Design review of a minibinder against Ribonuclease VapC

A single phenylalanine stands among the leucines of this site on Ribonuclease VapC, forming a nonpolar patch bordered by arginines, aspartates and a histidine. The binder, a 73-residue miniprotein, meets the site mainly with helix 1, supported by helix 2.

Target sequence: MILIDSSAWIEFLRDTGSPTCERVSAILDSEVAVCDAIRMEVLAGARDENHLVSLRRLLARGVLLPTTPAHYEDAAALYRRCRRNGETVRKLIDCLIAAHAISEGIPVLHADEDFETLARHTALTIAR

Starting binder sequence: SERRRELEKLETRLSVRAVRLRYKIWIAKEIVKKNPGSDSPAVGEFKAAIKVLSKEFRETEAALKRVMEELAQ

Predicted starting complex, target first:
Amino acid sequence: MILIDSSAWIEFLRDTGSPTCERVSAILDSEVAVCDAIRMEVLAGARDENHLVSLRRLLARGVLLPTTPAHYEDAAALYRRCRRNGETVRKLIDCLIAAHAISEGIPVLHADEDFETLARHTALTIAR
Amino acid sequence: SERRRELEKLETRLSVRAVRLRYKIWIAKEIVKKNPGSDSPAVGEFKAAIKVLSKEFRETEAALKRVMEELAQ
């Protein structure tokens, strides 16, 4: 199972033809994970109500990973760990997404350098 | 079953197509909206594309409805 970050969803859904686009295509017939942080980011990008409905329906096909208070505490610890190693994750929400992936023991597919920063200093693995 | 797995793959493909069509329609509509009164061939192509893409969206939604109804059985 793979956790698809919102950055990879956005590239895929815009059909950019990027390597990320191709990697999402290759795994969508398999079981994919979704957390509410990713849902929030993807749905926030909806351009109209019909787009929102279509996005909601697509994301509902993923396995939902419920977010708990422990995930938020873990996210803070991940952020601080990167900082102690001289690197700052740009978005705290990416730390929350990473906490889900680490907790489930699954890799993240992404198009956002924050996850490479996290992978250098934490247990996070990247789906290549 | 093999048929159910096949239908689930089709549902995924149609759902992706629906989302992508909505985004393309929105882009084309924004270009037309930002160029009011233009008679340029490029703007005309976006107006024509909106009609074609909207038809494809309706067809995709109809196909998706049929697949989802069969999966619900």

The structures and binding effects described here may be plausible, but all are computed and none is measured. Each candidate is built on and compared with the reference, the best design so far, which at first is the starting binder.

Candidate 1. Y23L+L64I ranks higher than the start and becomes the reference. On helix 1, leucine keeps the tyrosine's contact with target H51 but gives up target R14. On helix 2, isoleucine rests against target R57 as leucine did, while binder M68 loses touch with that arginine. The contacts offer no clear reason for the gain, and neither swap can be credited alone.

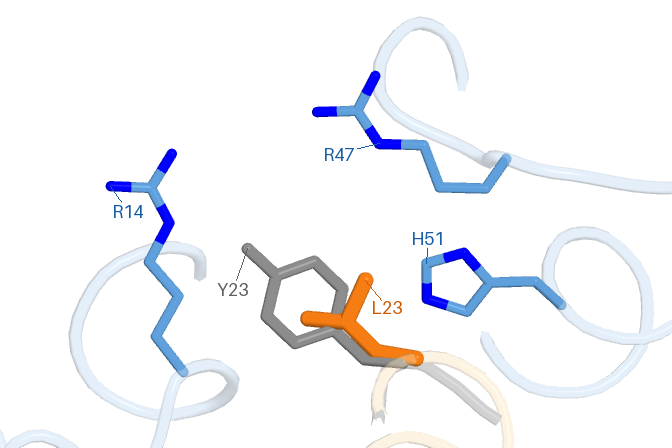
Y23L with target R14, R47 and H51, showing the old side chain in gray, the new one in orange and target residues in blue. In every panel, a dashed line is a polar contact in that particular model; the text counts only contacts that most of the models share.

Candidate 2. With R20F+F57Y, predicted binding is far weaker. In the reference, binder R20 lies against target F12, L13 and D15, hydrogen-bonding to the F12 backbone and forming a salt bridge with D15, while binder F57 on helix 2 only grazes target S54. Phenylalanine can supply neither polar bond, but the candidate has no reliable modelled placement, so the cause is uncertain.

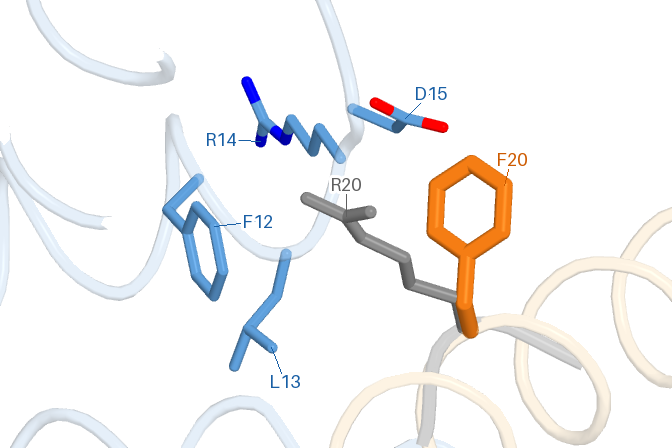
R20F, with the variant laid onto the reference pose, beside target F12, L13, R14 and D15.

Candidate 3. E11Y+W26Y ranks about level with the reference and is not kept. Tyrosine at binder position 11 loses the salt bridge to target R61 but lies against both R61 and R57, perhaps exchanging charge pairing for comparable ring packing. Farther along helix 1, the smaller ring at position 26 still reaches target R47.

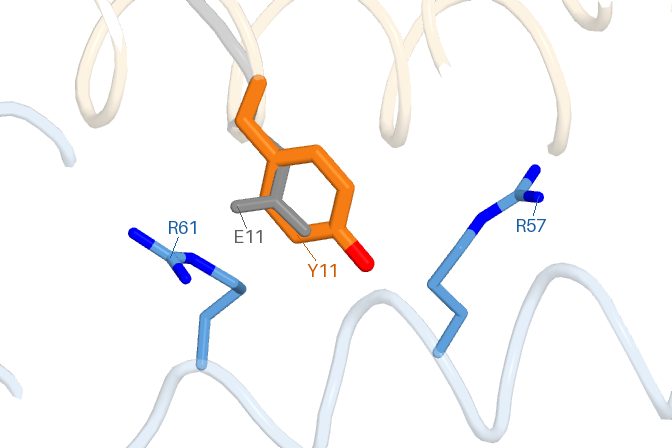
E11Y beside target R57 and R61.

Candidate 4. I27E+F46A is expected to be a stronger binder, and both swaps carry forward. Neither position, on helices 1 and 2 respectively, touches the target consistently before or after. Elsewhere, binder R22 loses its salt bridge to target D48. An effect on the binder's own fold is possible, but the interface does not explain the improvement.

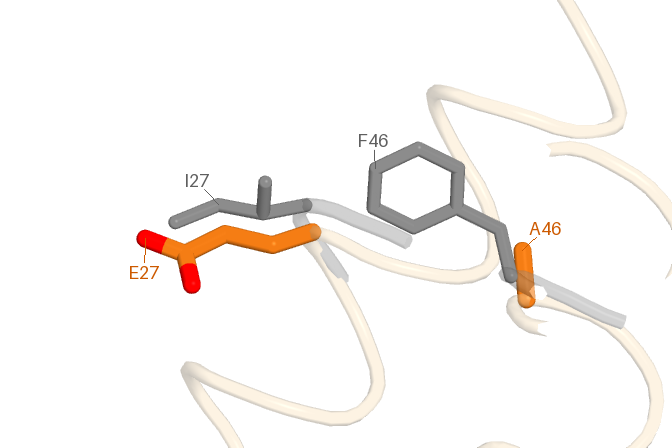
I27E+F46A, with no target residue near enough to be drawn.

Candidate 5. R13M+R20A ranks far lower. Binder R13 only brushes target D29 in the reference, whereas R20 is engaged with target F12, L13 and D15. Neither replacement holds a lasting contact, and the binder sits differently on the target. Alanine may leave too little side chain at position 20, though the methionine could also contribute.

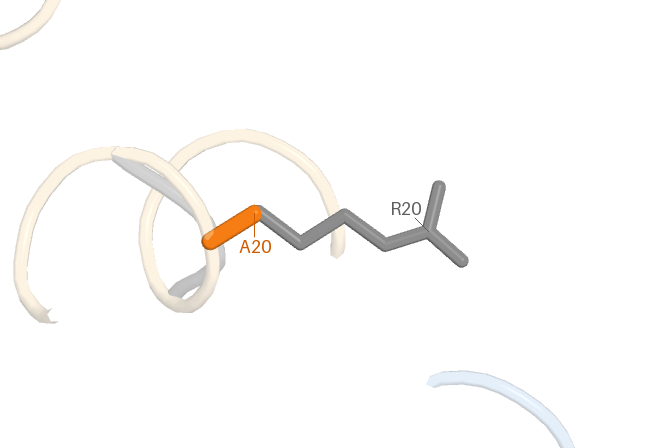
R20A, with the old binder laid onto the new pose and no target residue close enough to draw.

Candidate 6. Predicted binding is much weaker for R20K+R22F. Lysine keeps the packing and the salt bridge to target D15 but lacks the hydrogen bond to the target F12 backbone. Binder position 22 shifts from target N50 and H51 to R47, D48 and H51. Binder L23 and K24 gain contacts with target L13 and D15, while binder E8 and T12 lose their hydrogen bonds to target R61 and binder V19 leaves target L58. This suggests a less favorable seating of helix 1, which either swap might cause.

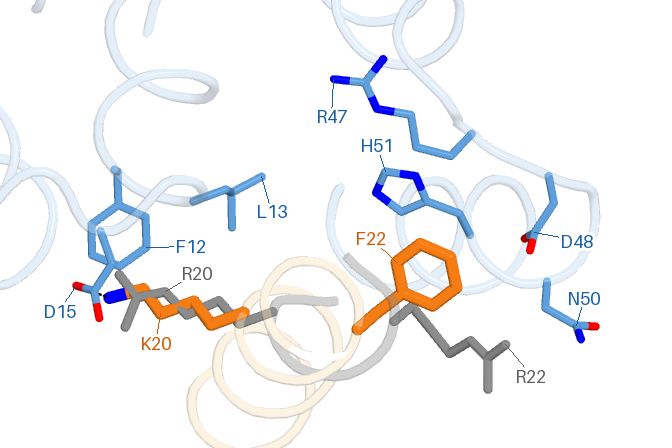
R20K+R22F among target F12, L13, D15, R47, D48, N50 and H51.

Candidate 7. W26Y+I64V ranks worse. Binder W26 spans target R47 and D48 in this reference, and tyrosine reaches only R47. Valine still meets target R57, with one carbon fewer. Reduced packing is a reasonable inference, but W26Y also appears in the neutral candidate 3, so it cannot simply be blamed.

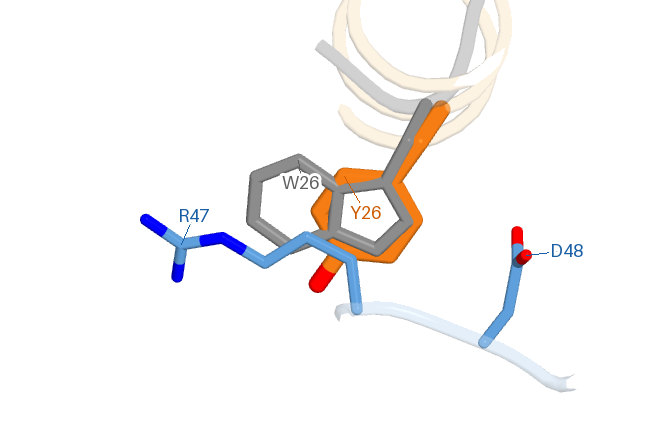
W26Y beside target R47 and D48.

Candidate 8. E8N+I25V is expected to be a weaker binder. Position 8 on helix 1 retains its backbone hydrogen bond with target R61, position 25 stays clear of the target, and binder R22 regains its salt bridge to target D48. Removing a negative charge near an arginine might matter, although no lost contact accounts for the result.

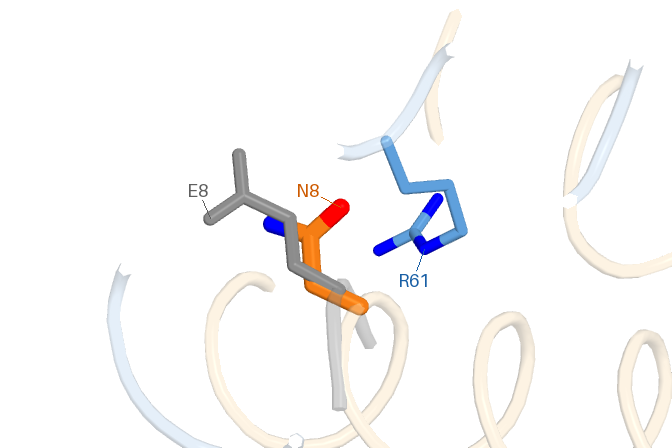
E8N beside target R61.

Candidate 9. R13M+E61K ranks far worse. On helix 2, binder E61 forms a salt bridge with target R57, whereas lysine shares the arginine's charge and finds no stable partner. Methionine loses only a marginal contact with target D29. The charge reversal looks the likelier cause, but R13M is never tested alone and also features in the steep drop of candidate 5.

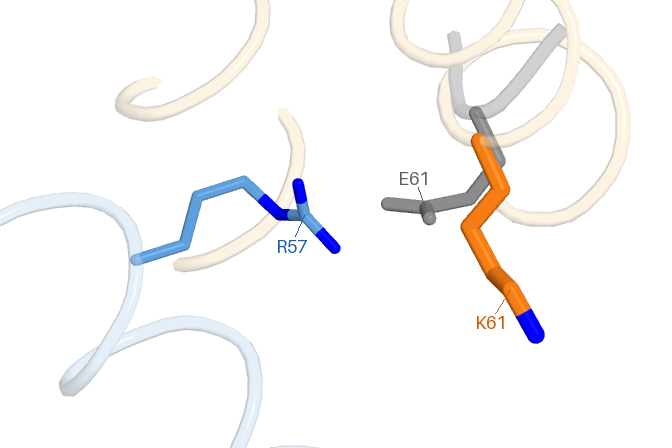
E61K beside target R57.

Candidate 10. For R20L+W26R, predicted binding is far weaker. Leucine cannot reproduce the polar bonds of binder R20 to target F12 and D15, and arginine brings a positive charge where binder W26 rested on target R47 and D48. Either could be costly, but the modelled complex is too uncertain to assign new contacts.

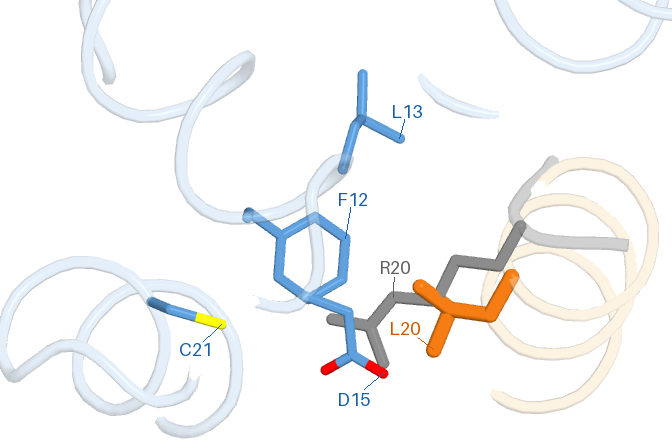
R20L with target F12, L13, D15 and C21.

Candidate 11. E11L+R22A ranks better and becomes the reference. Leucine keeps the packing against target R61, and the salt bridge to that arginine passes from binder position 11 to E8, while the hydrogen bonds from binder E8 and T12 disappear. Alanine still touches target N50 and H51, and binder F57 now settles against N50. A small residue at position 22 may allow a closer fit, though the two swaps are not separated.

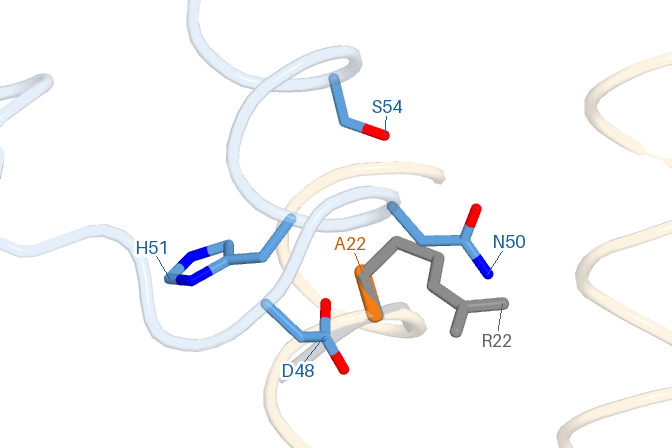
R22A with target D48, N50, H51 and S54.

Candidate 12. K9R+L23R leaves predicted binding essentially unchanged, and the reference stands. Binder position 9 stays against target D29, and position 23 against target H51. The new R23 sits near the like charges of target R14 and R47, and binder R20 loses contact with target L13. These apparent drawbacks are presumably small or offset.

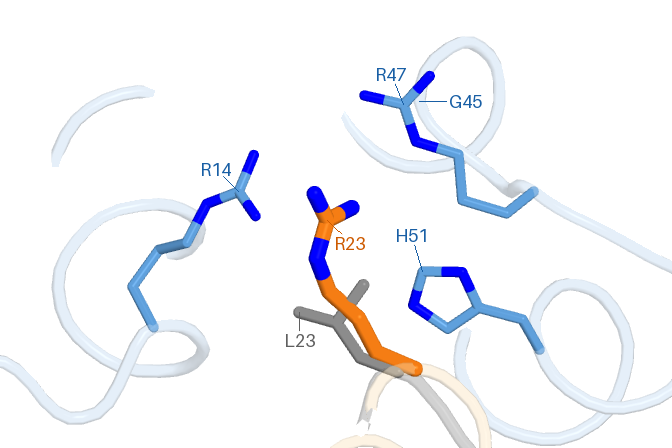
L23R with target R14, G45, R47 and H51.

Candidate 13. S15N+V19I ranks lower. In the middle of helix 1, asparagine keeps the serine's contact with target L58 and adds packing and a hydrogen bond to target R57. Isoleucine meets the same target residues as valine: L13, S54, L55 and L58. Binder R20, however, slips off target L13, hinting that extra bulk over the leucine patch disturbs the fit despite the added bond.

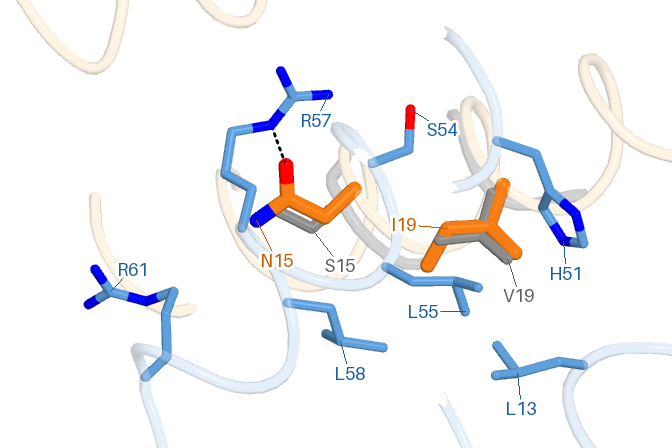
S15N+V19I among target L13, H51, S54, L55, R57, L58 and R61.

Candidate 14. K9H+R20V ranks about the same and is not carried forward. Histidine keeps the lysine's contact with target D29. Valine gives up all of the arginine's interactions with target F12 and D15 and only skims L13. The contacts do not explain this tolerance, but the result shows that the polar bonds of binder R20 are dispensable in at least this setting.

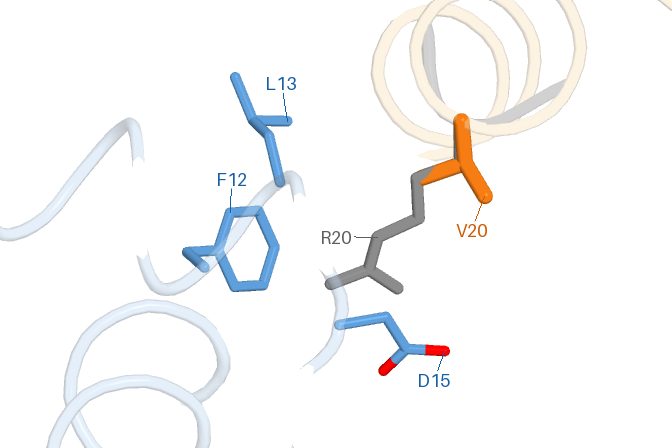
R20V beside target F12, L13 and D15.

Candidate 15. V19Y+L23E is expected to be a much weaker binder. Tyrosine keeps target L13, S54 and L55 but exchanges L58 for H51. Glutamate replaces the leucine's packing on target H51 with hydrogen bonds and forms a salt bridge to target R47. Binder S15 and W26 also gain contacts, yet binder E8 loses its salt bridge to target R61, and binder R20 no longer packs against target F12 and L13. The large ring may wedge helix 1 out of place, outweighing the new bonds.

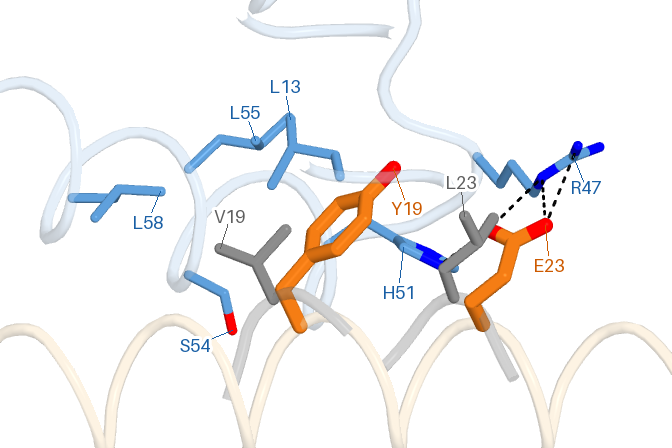
V19Y+L23E among target L13, R47, H51, S54, L55 and L58.

Candidate 16. V19N+W26R ranks far lower. Asparagine puts a polar amide where binder V19 sits among target L13, L55 and L58, and arginine again replaces the ring lying on target R47 and D48. Both look chemically ill suited, but no dependable bound structure emerges to show their contacts.

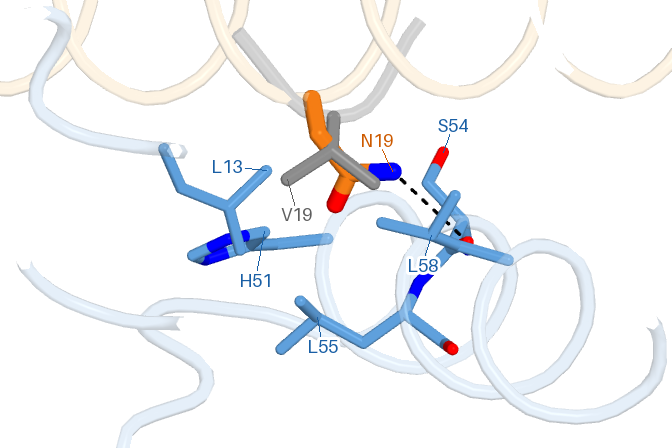
V19N with target L13, H51, S54, L55 and L58.

Candidate 17. With K9V+F57W, predicted binding holds steady, so the reference remains. Valine touches target D29 as lysine did, suggesting that binder position 9 needs no positive charge. On helix 2, tryptophan takes over the phenylalanine's contact with target N50, and the larger ring finds no additional partner.

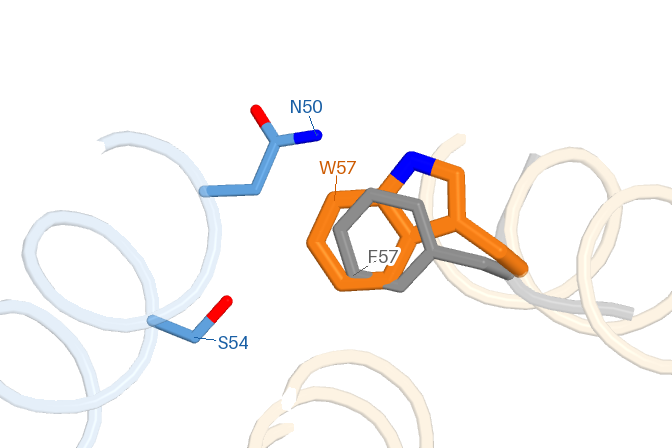
F57W beside target N50 and S54.

Candidate 18. L11W+R20E ranks far worse. The binder adopts another pose, in which position 11 meets target R47 instead of R61 and position 20 has no persistent contact. Glutamate would probably be repelled by target D15, the arginine's former partner, although the bulky tryptophan may also drive the move.

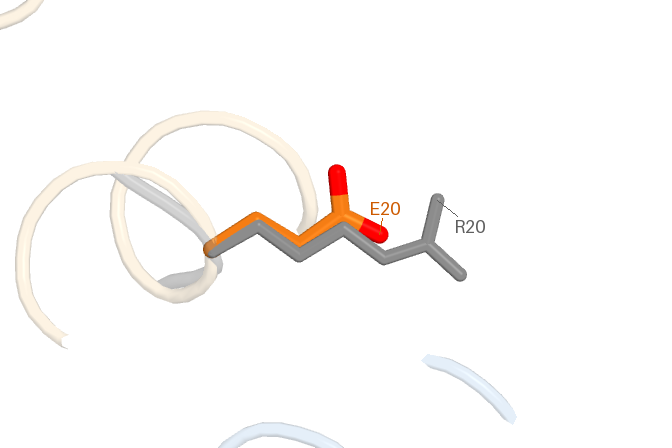
R20E, with the old binder laid onto the new pose and no target residue within drawing range.

The best design overall is candidate 11, which carries Y23L+L64I, I27E+F46A and E11L+R22A. It ranks far higher than the start, and its interface is predicted with confidence.

Final binder sequence: SERRRELEKLLTRLSVRAVRLALKIWEAKEIVKKNPGSDSPAVGEAKAAIKVLSKEFRETEAAIKRVMEELAQ

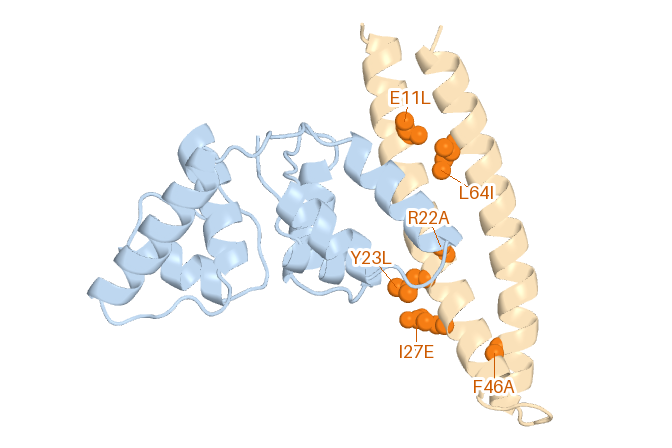
The whole final complex, with the target in pale blue, the binder in pale orange and side chains that differ from the start as orange spheres.

Because every swap comes paired with another, the preferences of this target are inferences. The predictions favor a helix that presents compact side chains to the nonpolar patch: binder S15 on target L58, binder V16 on target F12 and L58, and binder V19 among target L13, S54, L55 and L58. Position 16 is never varied, while every candidate with a larger or polar residue at 19 ranks lower. At binder position 20, arginine is the best-supported choice for target F12 and D15. Valine is tolerated in one pairing, but all other replacements tried accompany large predicted losses.

Around the patch, the predictions favor acidic residues and nonpolar packing against the target's arginines: binder E8 and L11 at target R61, binder E61 and I64 at target R57, and binder W26 at target R47. Binder A22, L23 and F57 cover target N50 and H51, and E27 and A46 are worth keeping together away from the interface. Binder position 9 appears permissive. The changes to avoid are bulk or polarity at binder position 19, a negative charge at 20 and a positive charge at 26 or 61. Added hydrogen bonds bring no predicted gain in the candidates where the central packing is disturbed.